# Substitutions in a Minibinder Against a Ferredoxin-Type Protein

The target is a 2Fe-2S ferredoxin-type domain-containing protein from Chlamydomonadales.

Target sequence: MAQSSPQLQTRPAAFPSGQAKPSHDAVNLRTITFQTKSGAVHTLKAPRGANVYNSAERSGVHLPAVCKQGSCSSCVCKLLEGTVTYSTQPECLTPKLKGEGFVAICVASVNSDATFLTHQGATLRAERAEDMDRMKHRHG

Starting binder: PPPPDEALRFLRRMSPDAYRSFERFEDRLEEAFYERDGAAARRALRAFERRLPGEPIAAYLRDYIRYYLQ

The predicted pose of the binder on its target:
Amino acid sequence: MAQSSPQLQTRPAAFPSGQAKPSHDAVNLRTITFQTKSGAVHTLKAPRGANVYNSAERSGVHLPAVCKQGSCSSCVCKLLEGTVTYSTQPECLTPKLKGEGFVAICVASVNSDATFLTHQGATLRAERAEDMDRMKHRHG
Amino acid sequence: PPPPDEALRFLRRMSPDAYRSFERFEDRLEEAFYERDGAAARRALRAFERRLPGEPIAAYLRDYIRYYLQ
């Protein structure tokens, strides 16, 4: 038994000449997606190793920051998919919070294709406060 | 450009109460960027500046907000 094919699809438009598959440099580009909680999406290309915050800025995505050194949490996003590396370890994040996907994008470098949920600093700060409160009230 | 190192020394000197005030500022700044609301960002900065009179971070943030949020 075979499923019938979808209805006739339009052919992809040909790109102008000069947009052929790029060299090795294009193969090293990652697709970086920023989403907001309201569903807005912005996608950009950046090479592995590029600073995530600066890549957003170059593409016109203006995200909050204060210290830009990983000390405060103003630039925090949440990594929904993919991986980053860090140029400096972010002091604002515990290993638990990094494991939950929080990323200080001002000190994060592009590694894989990745998707970030933006404006997650308040979420991080609330969870961090809850973690600290549990530590204060533990009896074990 | 990132803030100069001396402008960031306030992070190490804040009392716990001042640090909670800084976190409220961070929350308001984040919301202002989300809404693209420069007036809200400037209000948030003025409220926080009262905790940090004379600190150079305030001038940096004023320029930063003006550049991105007008």

Nothing here is measured; every structure and outcome is predicted.

## Candidate 1

With alanine in place of Arg13, glutamine in place of Glu26 and glutamate in place of Tyr34, predicted binding suffers. Binder Gln26 keeps a hydrogen bond to target Ser74 but, being neutral, loses the salt bridge to target Arg125. Binder position 34 trades packing against target Thr36 and Lys37 for a salt bridge to that lysine, while position 13 makes no steady contact either way. No single cause is isolated, and the starting binder remains the working design.

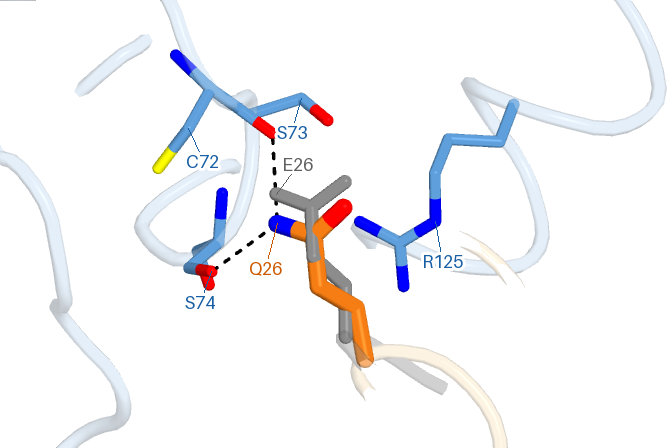
Glutamine (orange) in place of binder Glu26 (gray), with target Cys72, Ser73, Ser74 and Arg125 (blue). Each close-up shows one of several predicted models, with close polar atoms joined by dashes; the text follows the consensus of the predictions, so the two can differ.

## Candidate 2

Isoleucine in place of Leu11, glutamate in place of Asp17 and glutamine in place of Glu26 give a variant predicted to bind better than the working design. Binder Ile11 rests against target Cys67 and Cys72, where leucine only grazed the surface, suggesting a better hydrophobic fit. Binder Gln26 hydrogen-bonds to target Ser74 and the Cys72 backbone, and position 17 has no steady contact. The pose also shifts, so credit is uncertain. All three substitutions carry forward.

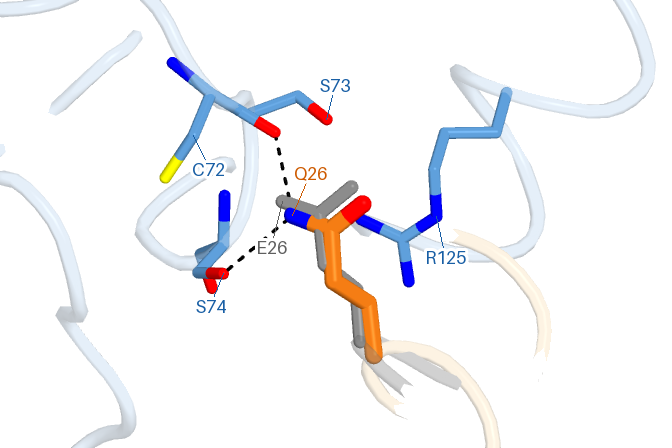
Glutamine in place of binder Glu26, with target Cys72, Ser74 and Arg125.

## Candidate 3

This candidate has asparagine in place of Gln26 and glutamate in place of Tyr34; predicted affinity increases. The binder's shorter Asn26 keeps the bond to the target's Cys72 backbone and now packs against its Ser74. Binder Glu34 retains only the contact with target His119. Elsewhere, binder Asp5 gains a hydrogen bond to target Gln69, and binder Arg12 a salt bridge to target Glu91, so the benefit may be partly indirect. This becomes the working design.

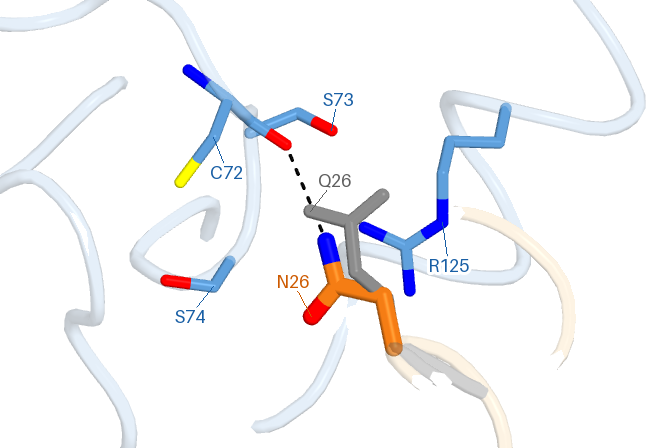
Asparagine in place of binder Gln26, with target Cys72, Ser74 and Arg125.

## Candidate 4

For isoleucine in place of Leu8, glutamine in place of Asn26 and leucine in place of Glu35, the model expects binding to fall. Binder Ile8 preserves the packing against target Cys67 and Gln69. However, binder position 26 loses its bond to the target's Cys72 backbone, and position 35 its salt bridge to target Arg11. The working design stands.

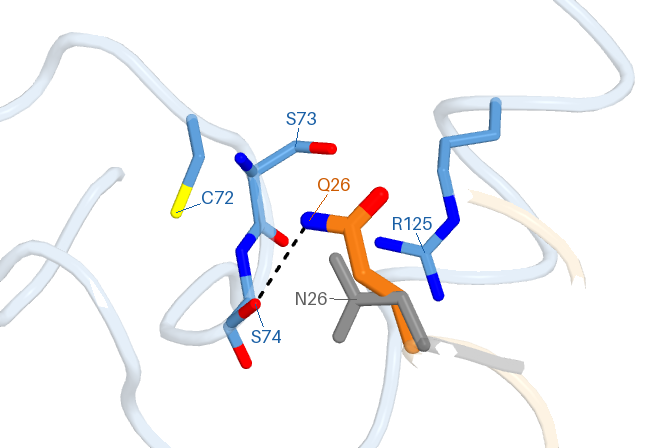
Glutamine in place of binder Asn26, with target Cys72, Ser74 and Arg125.

## Candidate 5

With threonine in place of Pro4, isoleucine in place of Glu35 and lysine in place of Tyr60, predicted binding suffers badly. No reliable complex emerges. Removing the proline that rests against target Lys68 may contribute, as may placing a charge near the target's nonpolar Val66.

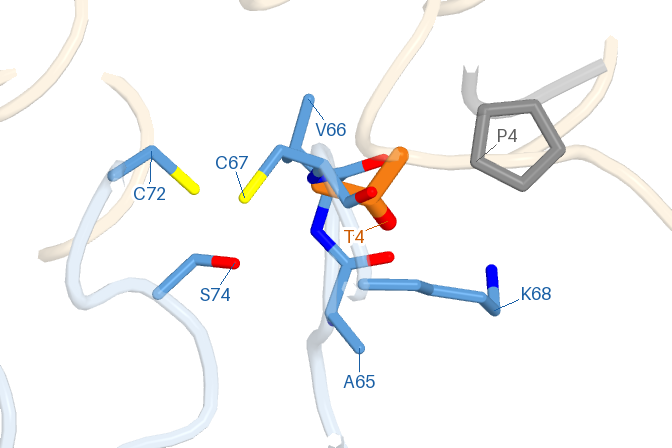
Threonine in place of binder Pro4, overlaid on the earlier pose, with target Val66, Cys67 and Lys68.

## Candidate 6

According to the prediction, the variant with methionine in place of Leu8, tryptophan in place of Tyr19 and glutamine in place of Asn26 binds far worse than the working design. Binder Met8 and Asp5 both lose hold of target Gln69, suggesting a disturbed first helix. The binder's bulky Trp19 merely brushes target Arg128.

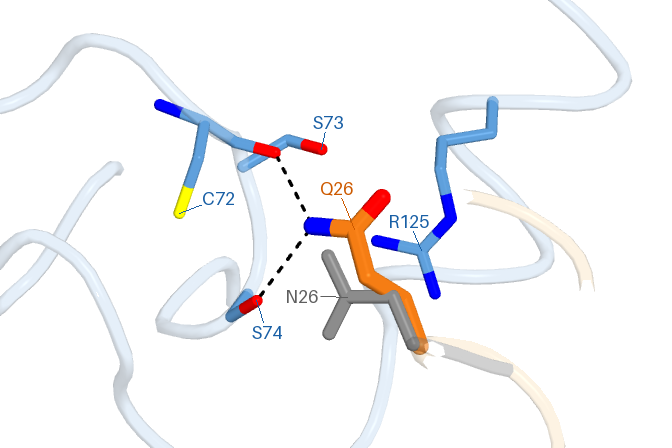
Glutamine in place of binder Asn26, with target Cys72, Ser74 and Arg125.

## Candidate 7

This candidate has valine in place of Glu34 and proline in place of Glu35; predicted affinity roughly matches that of the working design. Binder Val34 still meets target His119, while binder Pro35 gives up the salt bridge to target Arg11, which therefore seems dispensable. Neither substitution is kept.

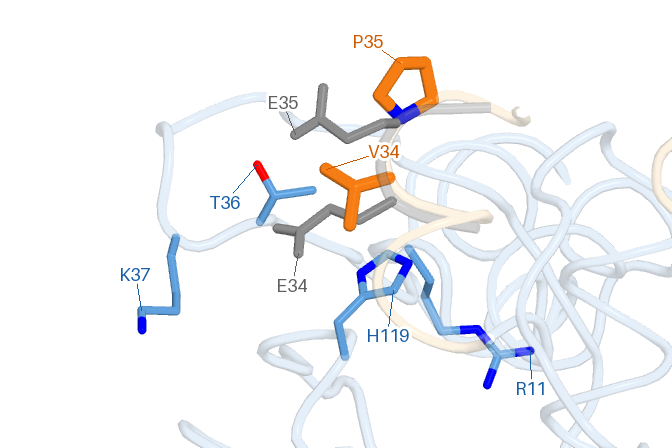
Valine and proline in place of binder Glu34 and Glu35, with target Arg11 and His119.

## Candidate 8

For arginine in place of Tyr19, aspartate in place of Asn26 and proline in place of Leu29, binding is expected to fall sharply. The binder cannot be placed with confidence. Proline lacks the backbone hydrogen that a helix needs, so at position 29 it plausibly distorts the binder's second helix.

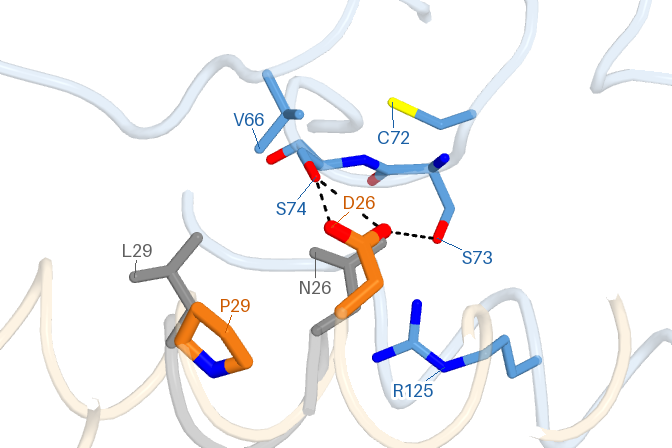
Aspartate and proline in place of binder Asn26 and Leu29, with target Val66, Cys72 and Arg125.

## Candidate 9

With histidine in place of Asn26, asparagine in place of Phe33 and isoleucine in place of Glu35, predicted binding suffers severely. No dependable pose results. Binder Phe33 normally lies against target His62, Leu63 and Pro64, a patch that a small polar amide probably covers poorly.

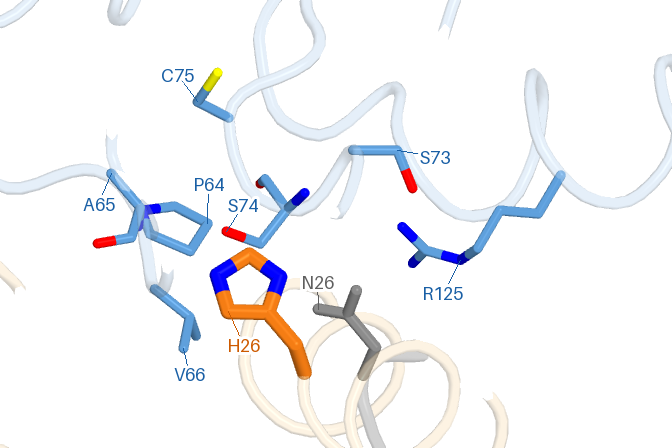
Histidine in place of binder Asn26, overlaid on the earlier pose, with target Ser73, Ser74 and Arg125.

## Candidate 10

Asparagine in place of Glu23 and arginine in place of both Leu61 and Tyr68 give a variant predicted to bind far worse than the working design. Binder position 23 loses its salt bridge to target Arg128, position 68 loses its hydrogen bond to target Lys68, and the pose shifts. Binder Arg61 brings a charge against the target's nonpolar Val66, a likely mismatch.

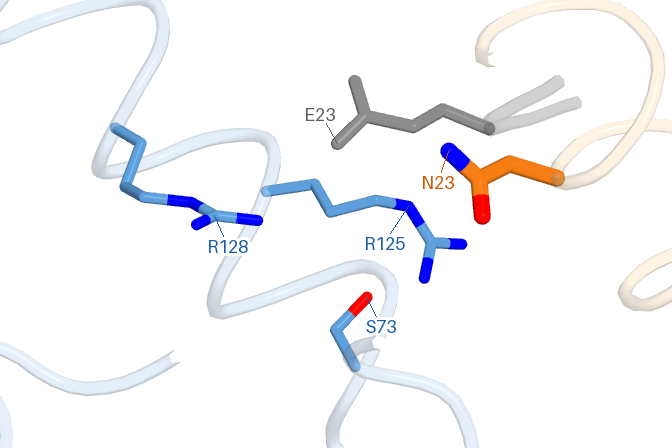
Asparagine in place of binder Glu23, with target Ser73, Arg125 and Arg128.

## Candidate 11

This candidate has glutamine in place of both Asp5 and Asn26, and phenylalanine in place of Tyr64; computed affinity decreases. Lacking a hydroxyl, binder Phe64 cannot hydrogen-bond to the target's Ala65 backbone, and binder Gln5 loses the bond to target Gln69. Either loss could contribute.

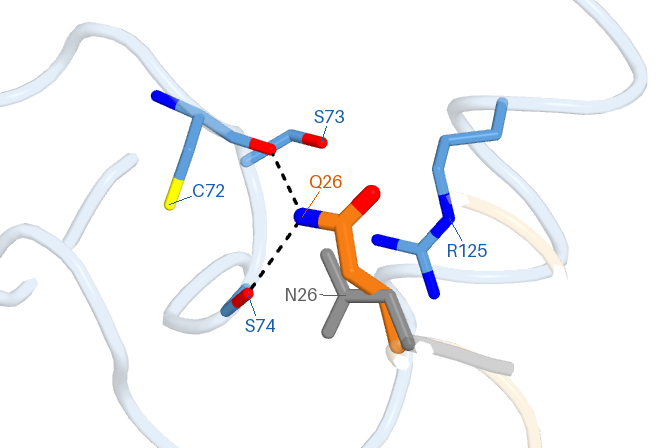
Glutamine in place of binder Asn26, with target Cys72, Ser74 and Arg125.

## Candidate 12

For aspartate in place of Glu23, tyrosine in place of Phe33 and glutamine in place of Leu61, the model expects binding to fall steeply. The complex is too uncertain to show new contacts. The shorter acid may not reach target Arg128, and the other substitutions add polarity where nonpolar side chains may fit better.

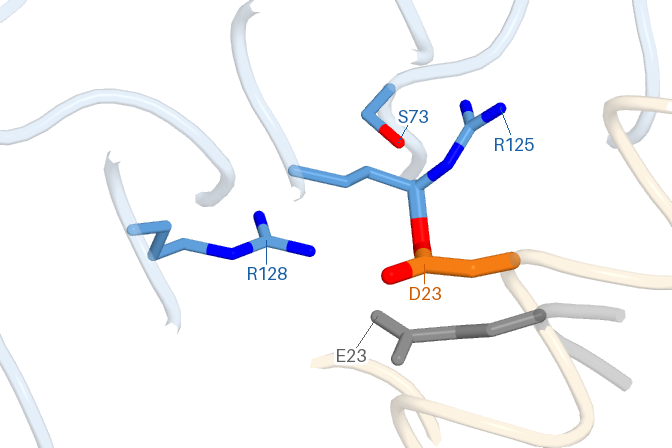
Aspartate in place of binder Glu23, with target Ser73, Arg125 and Arg128.

## Candidate 13

With tryptophan in place of Asp27 and leucine in place of Phe33, predicted binding suffers greatly. No credible arrangement is found. Tryptophan cannot reproduce the salt bridge to target Arg125, and leucine, although hydrophobic, offers less packing surface than an aromatic ring. Either could be responsible.

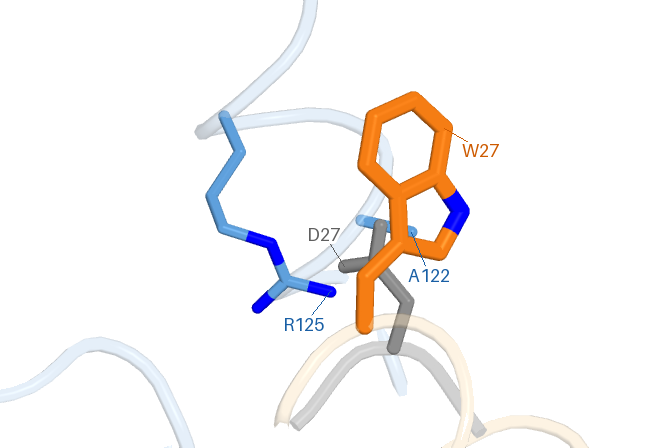
Tryptophan in place of binder Asp27, with target Ala122 and Arg125.

## Candidate 14

According to the prediction, the variant with serine in place of Asp5, glutamine in place of Arg12 and phenylalanine in place of Tyr68 binds far worse than the working design. Its placement is unresolved. The replaced residues make polar contacts with target Gln69, Glu91 and Lys68, respectively, which may matter collectively.

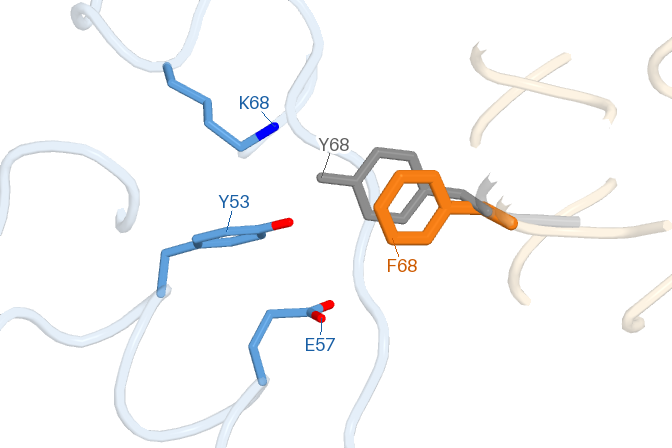
Phenylalanine in place of binder Tyr68, overlaid on the earlier pose, with target Tyr53, Glu57 and Lys68.

## Candidate 15

This candidate has phenylalanine in place of Asp27 and alanine in place of Glu30; modelled affinity decreases sharply. No trustworthy pose remains. Binder Glu30 normally hydrogen-bonds to the backbone of target Gln120, Gly121 and Ala122, and binder Asp27 pairs with target Arg125. Nonpolar replacements can do neither job, which probably explains the drop.

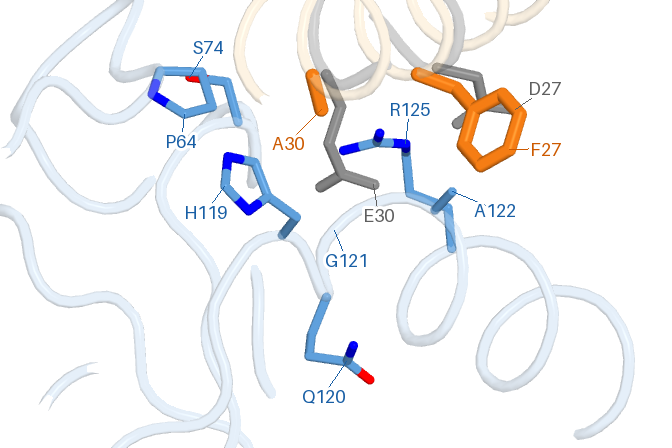
Phenylalanine and alanine in place of binder Asp27 and Glu30, overlaid on the earlier pose, with target Gly121, Ala122 and Arg125.

## Candidate 16

For glutamate in place of Leu8 and aspartate in place of both Glu23 and Asn26, binding is expected to fall heavily. The binder finds no reliable position. Charge may be unwelcome where leucine packed against target Cys67, and a shorter acid at binder position 23 may miss target Arg128.

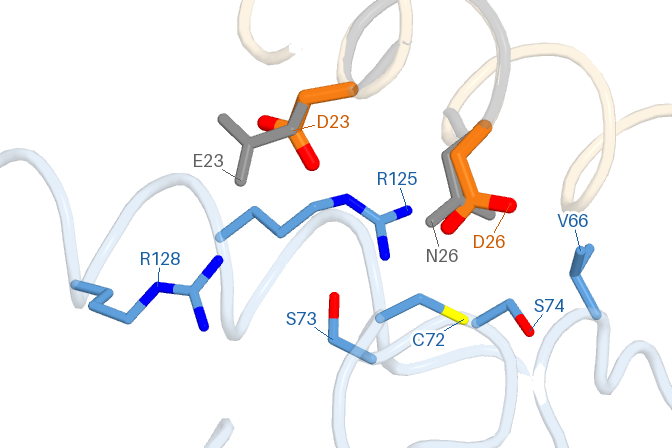
Aspartate in place of binder Glu23 and Asn26, overlaid on the earlier pose, with target Cys72, Arg125 and Arg128.

## What the target wants

Candidate 3 is the best design by prediction, differing from the start by Ile11, Glu17, Asn26 and Glu34.

Final binder: PPPPDEALRFIRRMSPEAYRSFERFNDRLEEAFEERDGAAARRALRAFERRLPGEPIAAYLRDYIRYYLQ

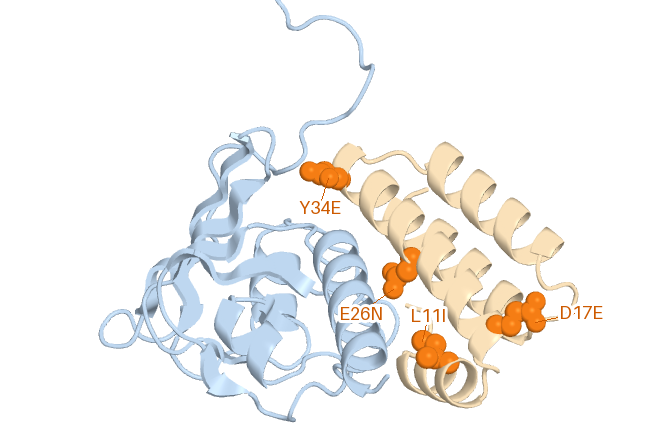
The final complex, with the target pale blue, the binder pale orange and the changed side chains as orange spheres.

Because substitutions always come in groups here, single-position preferences are inferences. On the binder's second helix, the predictions favor the acids Glu23 and Asp27 facing target Arg128 and Arg125, and binder Glu30 bonding to the target backbone around Gly121. They also favor a short neutral amide at binder position 26 and phenylalanine at 33, against target His62 to Pro64.

Along the target loop from Ala65 to Cys72, they favor nonpolar packing from binder Pro4, Leu8, Ile11 and Phe22, with hydrogen bonds from binder Asp5, Tyr64 and Tyr68. Binder Arg12 adds a salt bridge to target Glu91, while binder positions 34 and 35 appear more tolerant.

The predictions disfavor removing or shortening the binder's acids at 23, 27 and 30, replacing its Phe33, inserting proline mid-helix, and adding charge beside target Val66 or Cys67.